The target, a BadM/Rrf2 family transcriptional regulator from Nostocales: MELSHKFEYALVAMLEIAKSYKSREPRQIKEIAEIQNIPVRYLDQLLGILRSGGLIKSIRGAKGGYILARKPENISVLDVYRCIERLDDVVSVFDTKIKSPNVAQEIWQEATDAAQSVLQKYTLFDLCEKLAVRKQMELMYYI

The starting binder, a nanobody numbered sequentially along its chain: DVQLQASGGGSVQAGGSLRLSCVASQNILSIGYLGWYRQVPGSQRERVALIFEGLEMYAGSVEGRFTISRDNAKNSIYLQMNNLKPEDSAVYYCRAVFGKDYWGQGTQVTVSS

Predicted starting complex, target first:
Amino acid sequence: MELSHKFEYALVAMLEIAKSYKSREPRQIKEIAEIQNIPVRYLDQLLGILRSGGLIKSIRGAKGGYILARKPENISVLDVYRCIERLDDVVSVFDTKIKSPNVAQEIWQEATDAAQSVLQKYTLFDLCEKLAVRKQMELMYYI
Amino acid sequence: DVQLQASGGGSVQAGGSLRLSCVASQNILSIGYLGWYRQVPGSQRERVALIFEGLEMYAGSVEGRFTISRDNAKNSIYLQMNNLKPEDSAVYYCRAVFGKDYWGQGTQVTVSS
Repeated sequence: MELSHKFEYALVAMLEIAKSYKSREPRQIKEIAEIQNIPVRYLDQLLGILRSGGLIKSIRGAKGGYILARKPENISVLDVYRCIERLDDVVSVFDTKIKSPNVAQEIWQEATDAAQSVLQKYTLFDLCEKLAVRKQMELMYYI
Repeated sequence: DVQLQASGGGSVQAGGSLRLSCVASQNILSIGYLGWYRQVPGSQRERVALIFEGLEMYAGSVEGRFTISRDNAKNSIYLQMNNLKPEDSAVYYCRAVFGKDYWGQGTQVTVSS
């Protein structure tokens, strides 16, 4: 398990979309791309994957964009990870070939399970809260 | 430093209402993180209602019954608590994050059946 650029960009895009959940105002791809400095074409691919994974919905029209499919507190970081890394994750292939794993594979699986357990306990709401607290703490640092 | 003074707690029968107030010692207009927490003895402090960066969150157990609000002119944060239940009994703490983490001293809410 690793923090790929693909997963990192998807996660920060989801956090930008989550900030508008209460207002239900769709977030436009150009806004997200500008704020996070992500190439628009690449972000469009990620948002397509996230939509196909059921984490966001697209809204049509001139004022369209993306909204979360459910409350930020009901989308875990693991949900985003699995949605984005599923095509790069050969779990079904590995599960077929490693049903009788050696000791190294067993330890690696244990480490992976522990990492996924951490990702499961954090939601998009939790990350938005962490960022907000950090931002507010940094105000005193510069005084 | 910001000091937070919580008040408005008390005893009430189930189904009743209370409004908690938290007065800050200085202007709160620019404080970007405000919330109410509660704690029963022997348990960890839990989030009840939060406001930050375009988000409002309520604990599932209080959603639809509690409303968090702010009044910048009075440097105050409120928690309107309706349809109170015995399980809402706790010490309620207000929180503000502005350069530092500030907590009120707490106000006791007791709901009897």

The site centres on the target's helical stretch from F125 to L139, with K19 and K22 on another helix. The binder's CDR2 sets hydrophobic side chains against target F125, C128 and A132, and glutamates against target K19, K22 and K135. CDR1 and framework R47 meet target E129, while CDR3 lies along target Q136 to M140.

All structures and binding outcomes here come from computer prediction, not from measurement. Each variant is compared with the baseline, the best design up to that point.

## Variant 1: position 99

What does G99P do in CDR3?

Result: The predicted effect is strongly negative. G99 forms a backbone hydrogen bond with target Q136, and the variant cannot be placed reliably. Proline restricts the backbone and lacks an amide hydrogen, either of which could disrupt that bond.

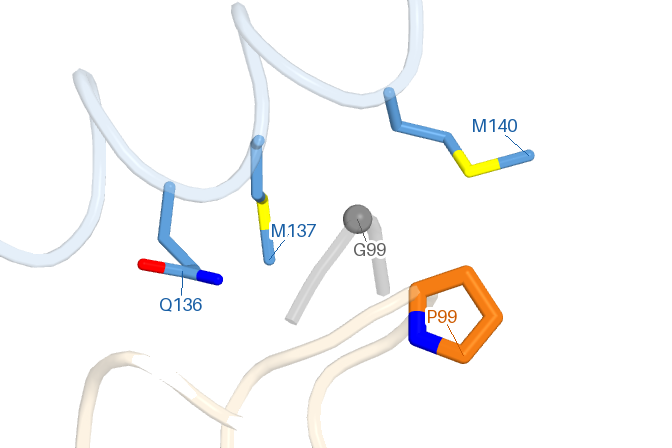
G99P near target Q136, M137 and M140, with the old side chain gray, the new one orange and target residues blue. Only one of the repeated predictions is pictured each time, with dashes for its possible hydrogen bonds; the discussion ignores those that don't recur across predictions.

## Variant 2: aromatic rings

How do E53Y and E56Y in CDR2 fare with F98H in CDR3?

Result: The variant badly underperforms in silico. E53 forms salt bridges with target K19 and K135, E56 pairs with target K22, and F98 rests on target L139. The new binding mode is uncertain. Losing both charges is a plausible cause, though F98H may contribute.

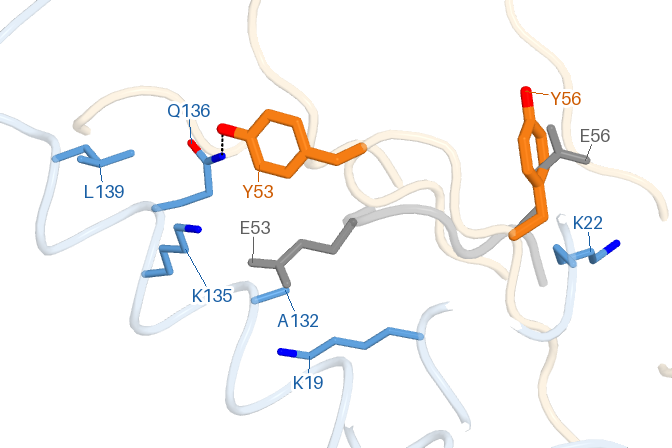
E53Y and E56Y near target K19, K22 and K135.

## Variant 3: aliphatic side chains

What follows from G54A in CDR2 with F98I and K100V in CDR3?

Result: The set is predicted to impair binding. In the baseline, G54 grazes target K19 and K22, F98 touches target L139, and K100 lies against target M140. With no dependable model of the new complex, the cause stays open.

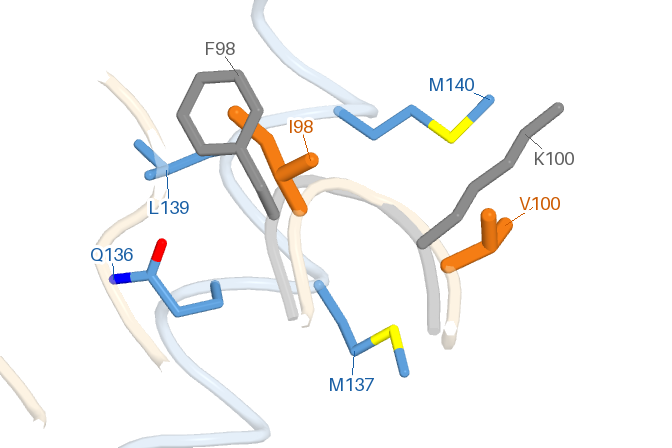
F98I and K100V near target L139 and M140.

## Variant 4: position 98

What happens with F98Y in CDR3?

Result: The modelled interface improves. Tyrosine keeps the ring against target L139 and adds a hydroxyl, but the contacts do not explain the gain. F98Y enters the baseline.

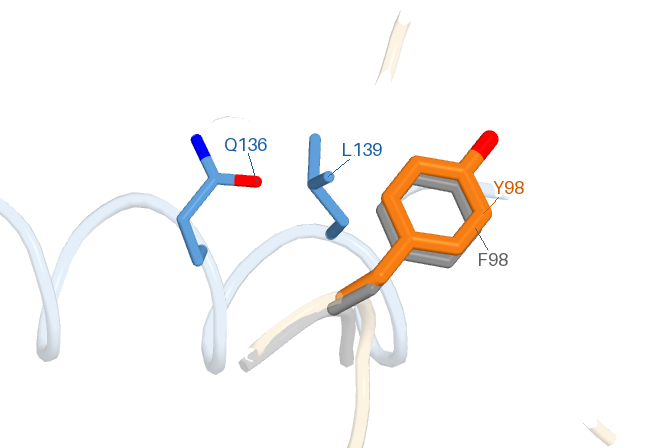
F98Y beside target Q136 and L139.

## Variant 5: position 33

How does Y33V in CDR1 fare?

Result: It scores below the baseline. Y33 hydrogen-bonds to target E129 and leans on it and on target V133. Valine touches target A132 and V133 but loses E129, probably because it is short and has no polar tip.

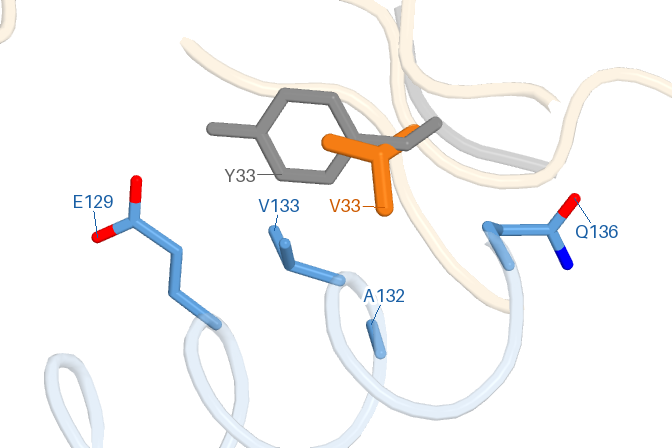
Y33V near target E129, A132 and V133.

## Variant 6: position 95

What does R95N do at the base of CDR3?

Result: The modelled interface deteriorates sharply, and no trustworthy placement emerges. R95 only brushes target E129, so direct contact explains little. Its positive charge may matter near that acid, or it may support the loop's shape.

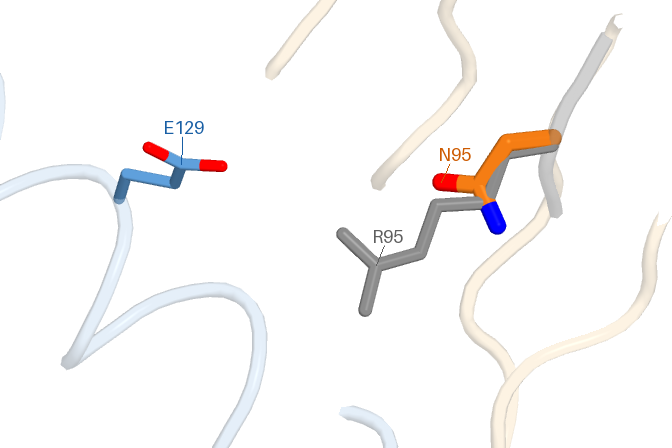
R95N near target E129, with the variant laid onto the baseline's pose.

## Variant 7: CDR1 and CDR2

What if Y33V comes with G54E and L55M?

Result: The combination underperforms in silico. V33 again loses target E129, and E54, like the glycine, only skims target K19. M55 keeps leucine's contacts with target K19 and C128 and adds F125. Binder R95 gains a salt bridge to target E129, while binder D101 leaves target M137. Y33V, unfavorable alone, may account for the decline.

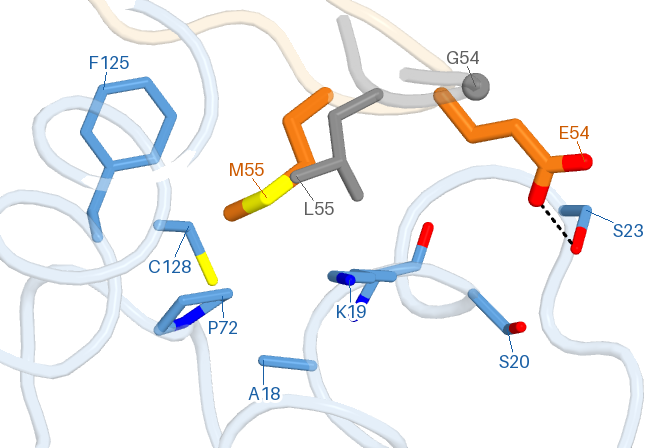
L55M and G54E near target K19, F125 and C128.

## Variant 8: position 56

What is the effect of E56S in CDR2?

Result: The predicted effect is negative. Serine still touches target K22 but cannot keep glutamate's salt bridge, which suggests that the charge is useful in this pose.

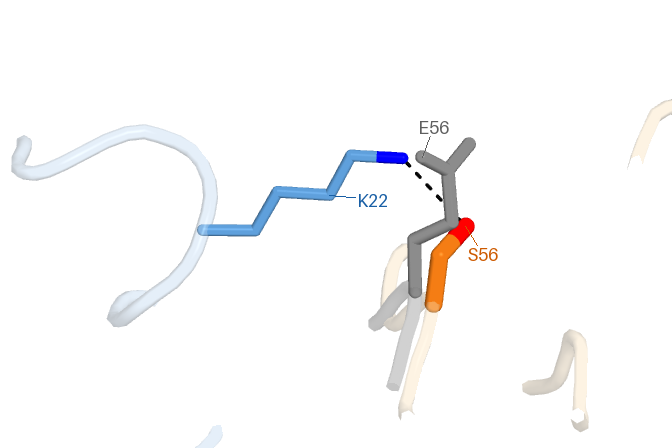
E56S beside target K22.

## Variant 9: positions 32, 33 and 54

How do G32A, Y33V and G54E behave together?

Result: They outperform the baseline in silico, and the binder shifts. Position 32 gives up its backbone hydrogen bond to target Q136, and binder I31 forms one instead. V33 sits on target A132 and Q136, away from E129, while E54 remains marginal at target K19. Binder L50 and F52 leave target F125, with F52 also trading target C128 for K135 and Q136.

This differs from variant 7 only in having G32A and lacking L55M, so alanine may favor the new pose, though it is not tested alone. All three changes carry forward.

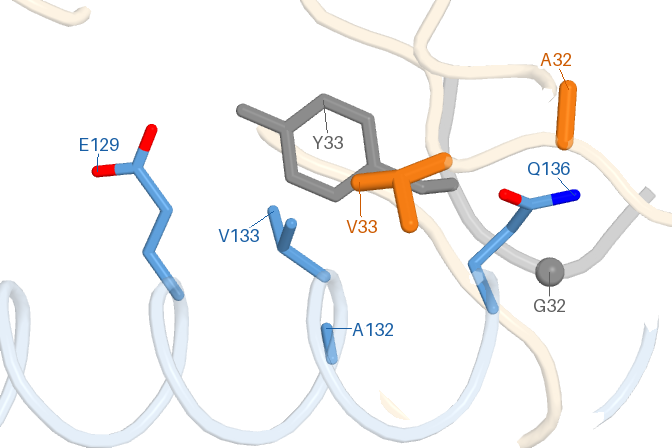
Y33V and G32A near target A132, V133 and Q136.

## Variant 10: along CDR1

What comes of L29V, I31T and V33F?

Result: The trio is predicted to improve binding. Position 29 makes no lasting contact either way, and T31 loses the backbone hydrogen bond to target Q136. F33 keeps valine's contacts with target A132 and Q136 and extends to E129 and V133. Binder L50 regains target F125, and binder V97 meets target M137. The ring's broader coverage is a likely, but unisolated, explanation. All three join the baseline.

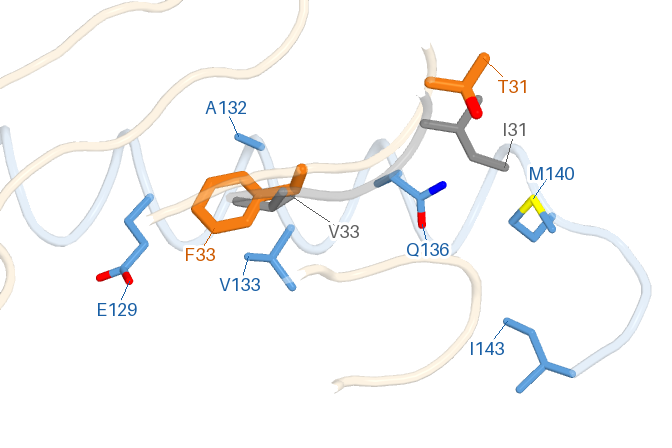
V33F and I31T near target E129, A132, V133 and Q136.

## Variant 11: CDR2 and CDR3

What do E53G, Y98D and G99S do?

Result: The variant scores far below the baseline. G53 loses the salt bridge to target K135, and S99 loses the backbone hydrogen bond to target Q136. D98 stays against target M140, but a charge probably suits methionine less well than a ring does. Any of these could contribute.

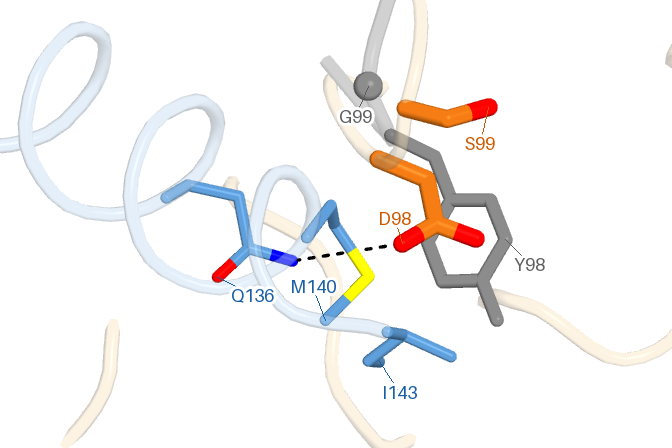
Y98D and G99S near target Q136 and M140.

## Variant 12: leucines and proline

How does E56L in CDR2 combine with V97L and G99P in CDR3?

Result: The predicted effect is heavily negative. L56 still touches target K22, without a complementary charge. P99 meets target M140 but loses the backbone hydrogen bond to target Q136. L97 bonds to that glutamine instead, keeping target V133 and leaving M137. Binder E63 also nears target E73, a like charge. Given variant 1, proline is a leading suspect.

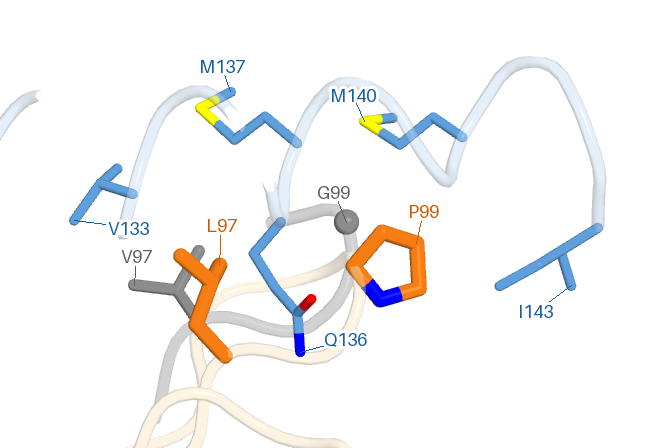
V97L and G99P near target V133, Q136 and M140.

## Variant 13: position 55

What happens with L55D in CDR2?

Result: The change is predicted to impair binding. Leucine touches target K19 and C128, whereas aspartate keeps only K19 and forms no salt bridge. Nonpolar contact appears more useful here than charge.

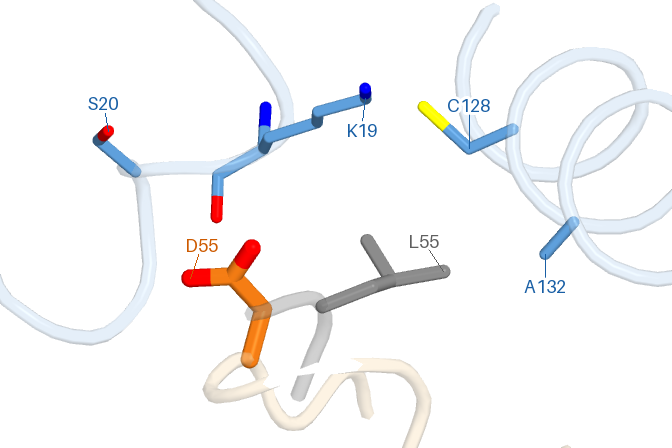
L55D near target K19 and C128.

## Variant 14: positions 53, 97 and 98

What is the outcome of E53L, V97K and Y98W?

Result: The modelled interface deteriorates severely, leaving the binder's position unresolved. The changes remove the acid paired with target K135, put a charge where valine meets target V133 and M137, and enlarge the ring at target M140. Their effects cannot be separated.

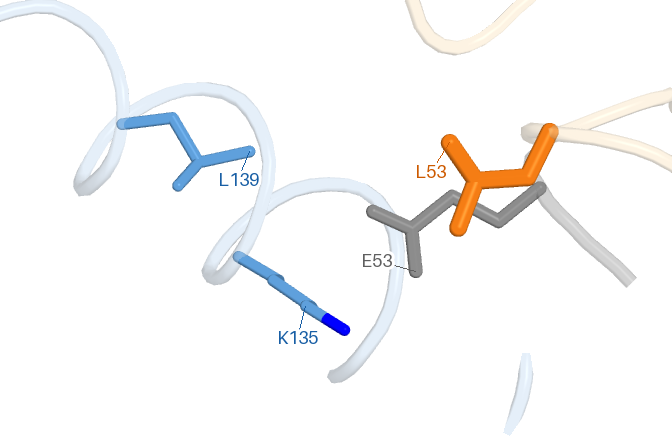
E53L near target K135 and L139, with the variant laid onto the baseline's pose.

## Variant 15: positions 56, 58 and 95

How do E56A and Y58S in CDR2 fare with R95Y in CDR3?

Result: Together they underperform by a wide margin in silico. Both shortened side chains largely withdraw from target K22, and Y95 loses arginine's salt bridge to target E129. New CDR3 contacts with target Q136 and L139 apparently do not compensate. The outcome fits variants 6 and 8, where replacing R95 or E56 alone is unfavorable.

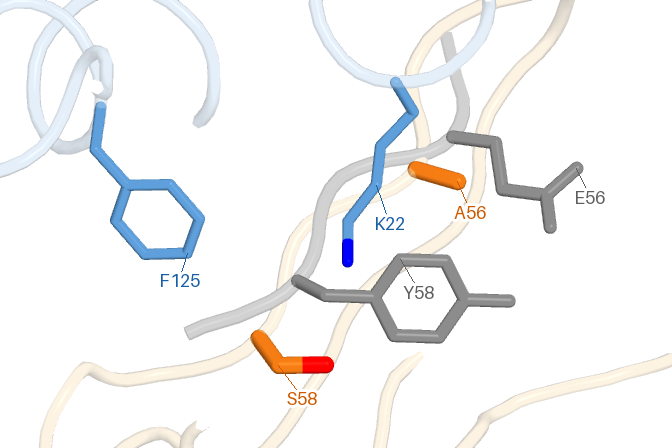
Y58S and E56A near target K22 and F125.

## Variant 16: positions 55, 58 and 99

What follows from L55Q and Y58L in CDR2 with G99I in CDR3?

Result: The variant scores below the baseline. Q55 keeps target K19 but loses C128, as aspartate does, while L58 preserves contact with target K22. I99 retains a backbone hydrogen bond to target Q136 and adds M140, but binder F33 and F52 lose that glutamine. No single change can be blamed.

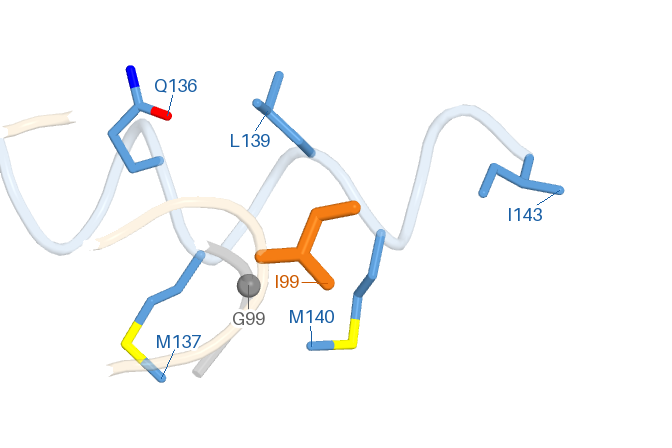
G99I near target Q136, L139 and M140.

## What this target wants

The best design overall is variant 10: DVQLQASGGGSVQAGGSLRLSCVASQNIVSTAFLGWYRQVPGSQRERVALIFEELEMYAGSVEGRFTISRDNAKNSIYLQMNNLKPEDSAVYYCRAVYGKDYWGQGTQVTVSS

It carries L29V, I31T, G32A, Y33F, G54E and F98Y. It is predicted to bind far better than the start, with moderate confidence in the interface.

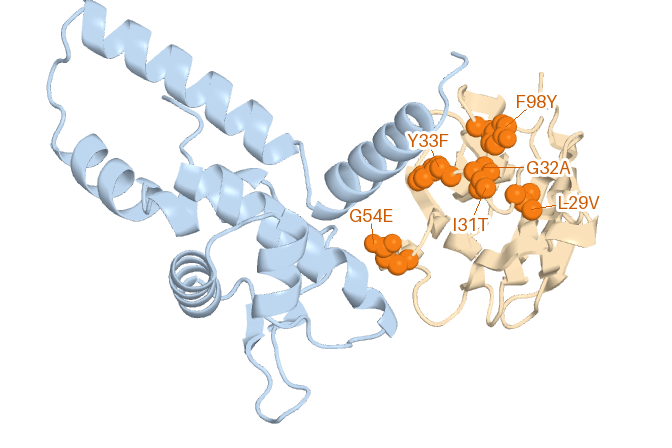
The final complex, with the target pale blue, the binder pale orange and side chains that differ from the start as orange spheres.

The predictions favor a hydrophobic centre bordered by complementary charges. Binder F33 and F52 place rings over target A132 and Q136, while L50, L55 and M57 cover target F125 and C128. In CDR3, V97 meets target V133 and M137, Y98 meets target M140, and G99 offers its backbone to target Q136. Binder R47 pairs with target D126 and E129, and R95 also with E129. The binder's glutamates at 53, 54 and 56 face target K135, K19 and K22, respectively.

The clearest things to avoid, from single changes, are proline at binder position 99, asparagine at 95, aspartate at 55 and serine at 56. Every variant replacing E53 also fares poorly, though always with other changes. At 33 the predictions lean toward an aromatic ring, with valine faring well only alongside G32A and G54E.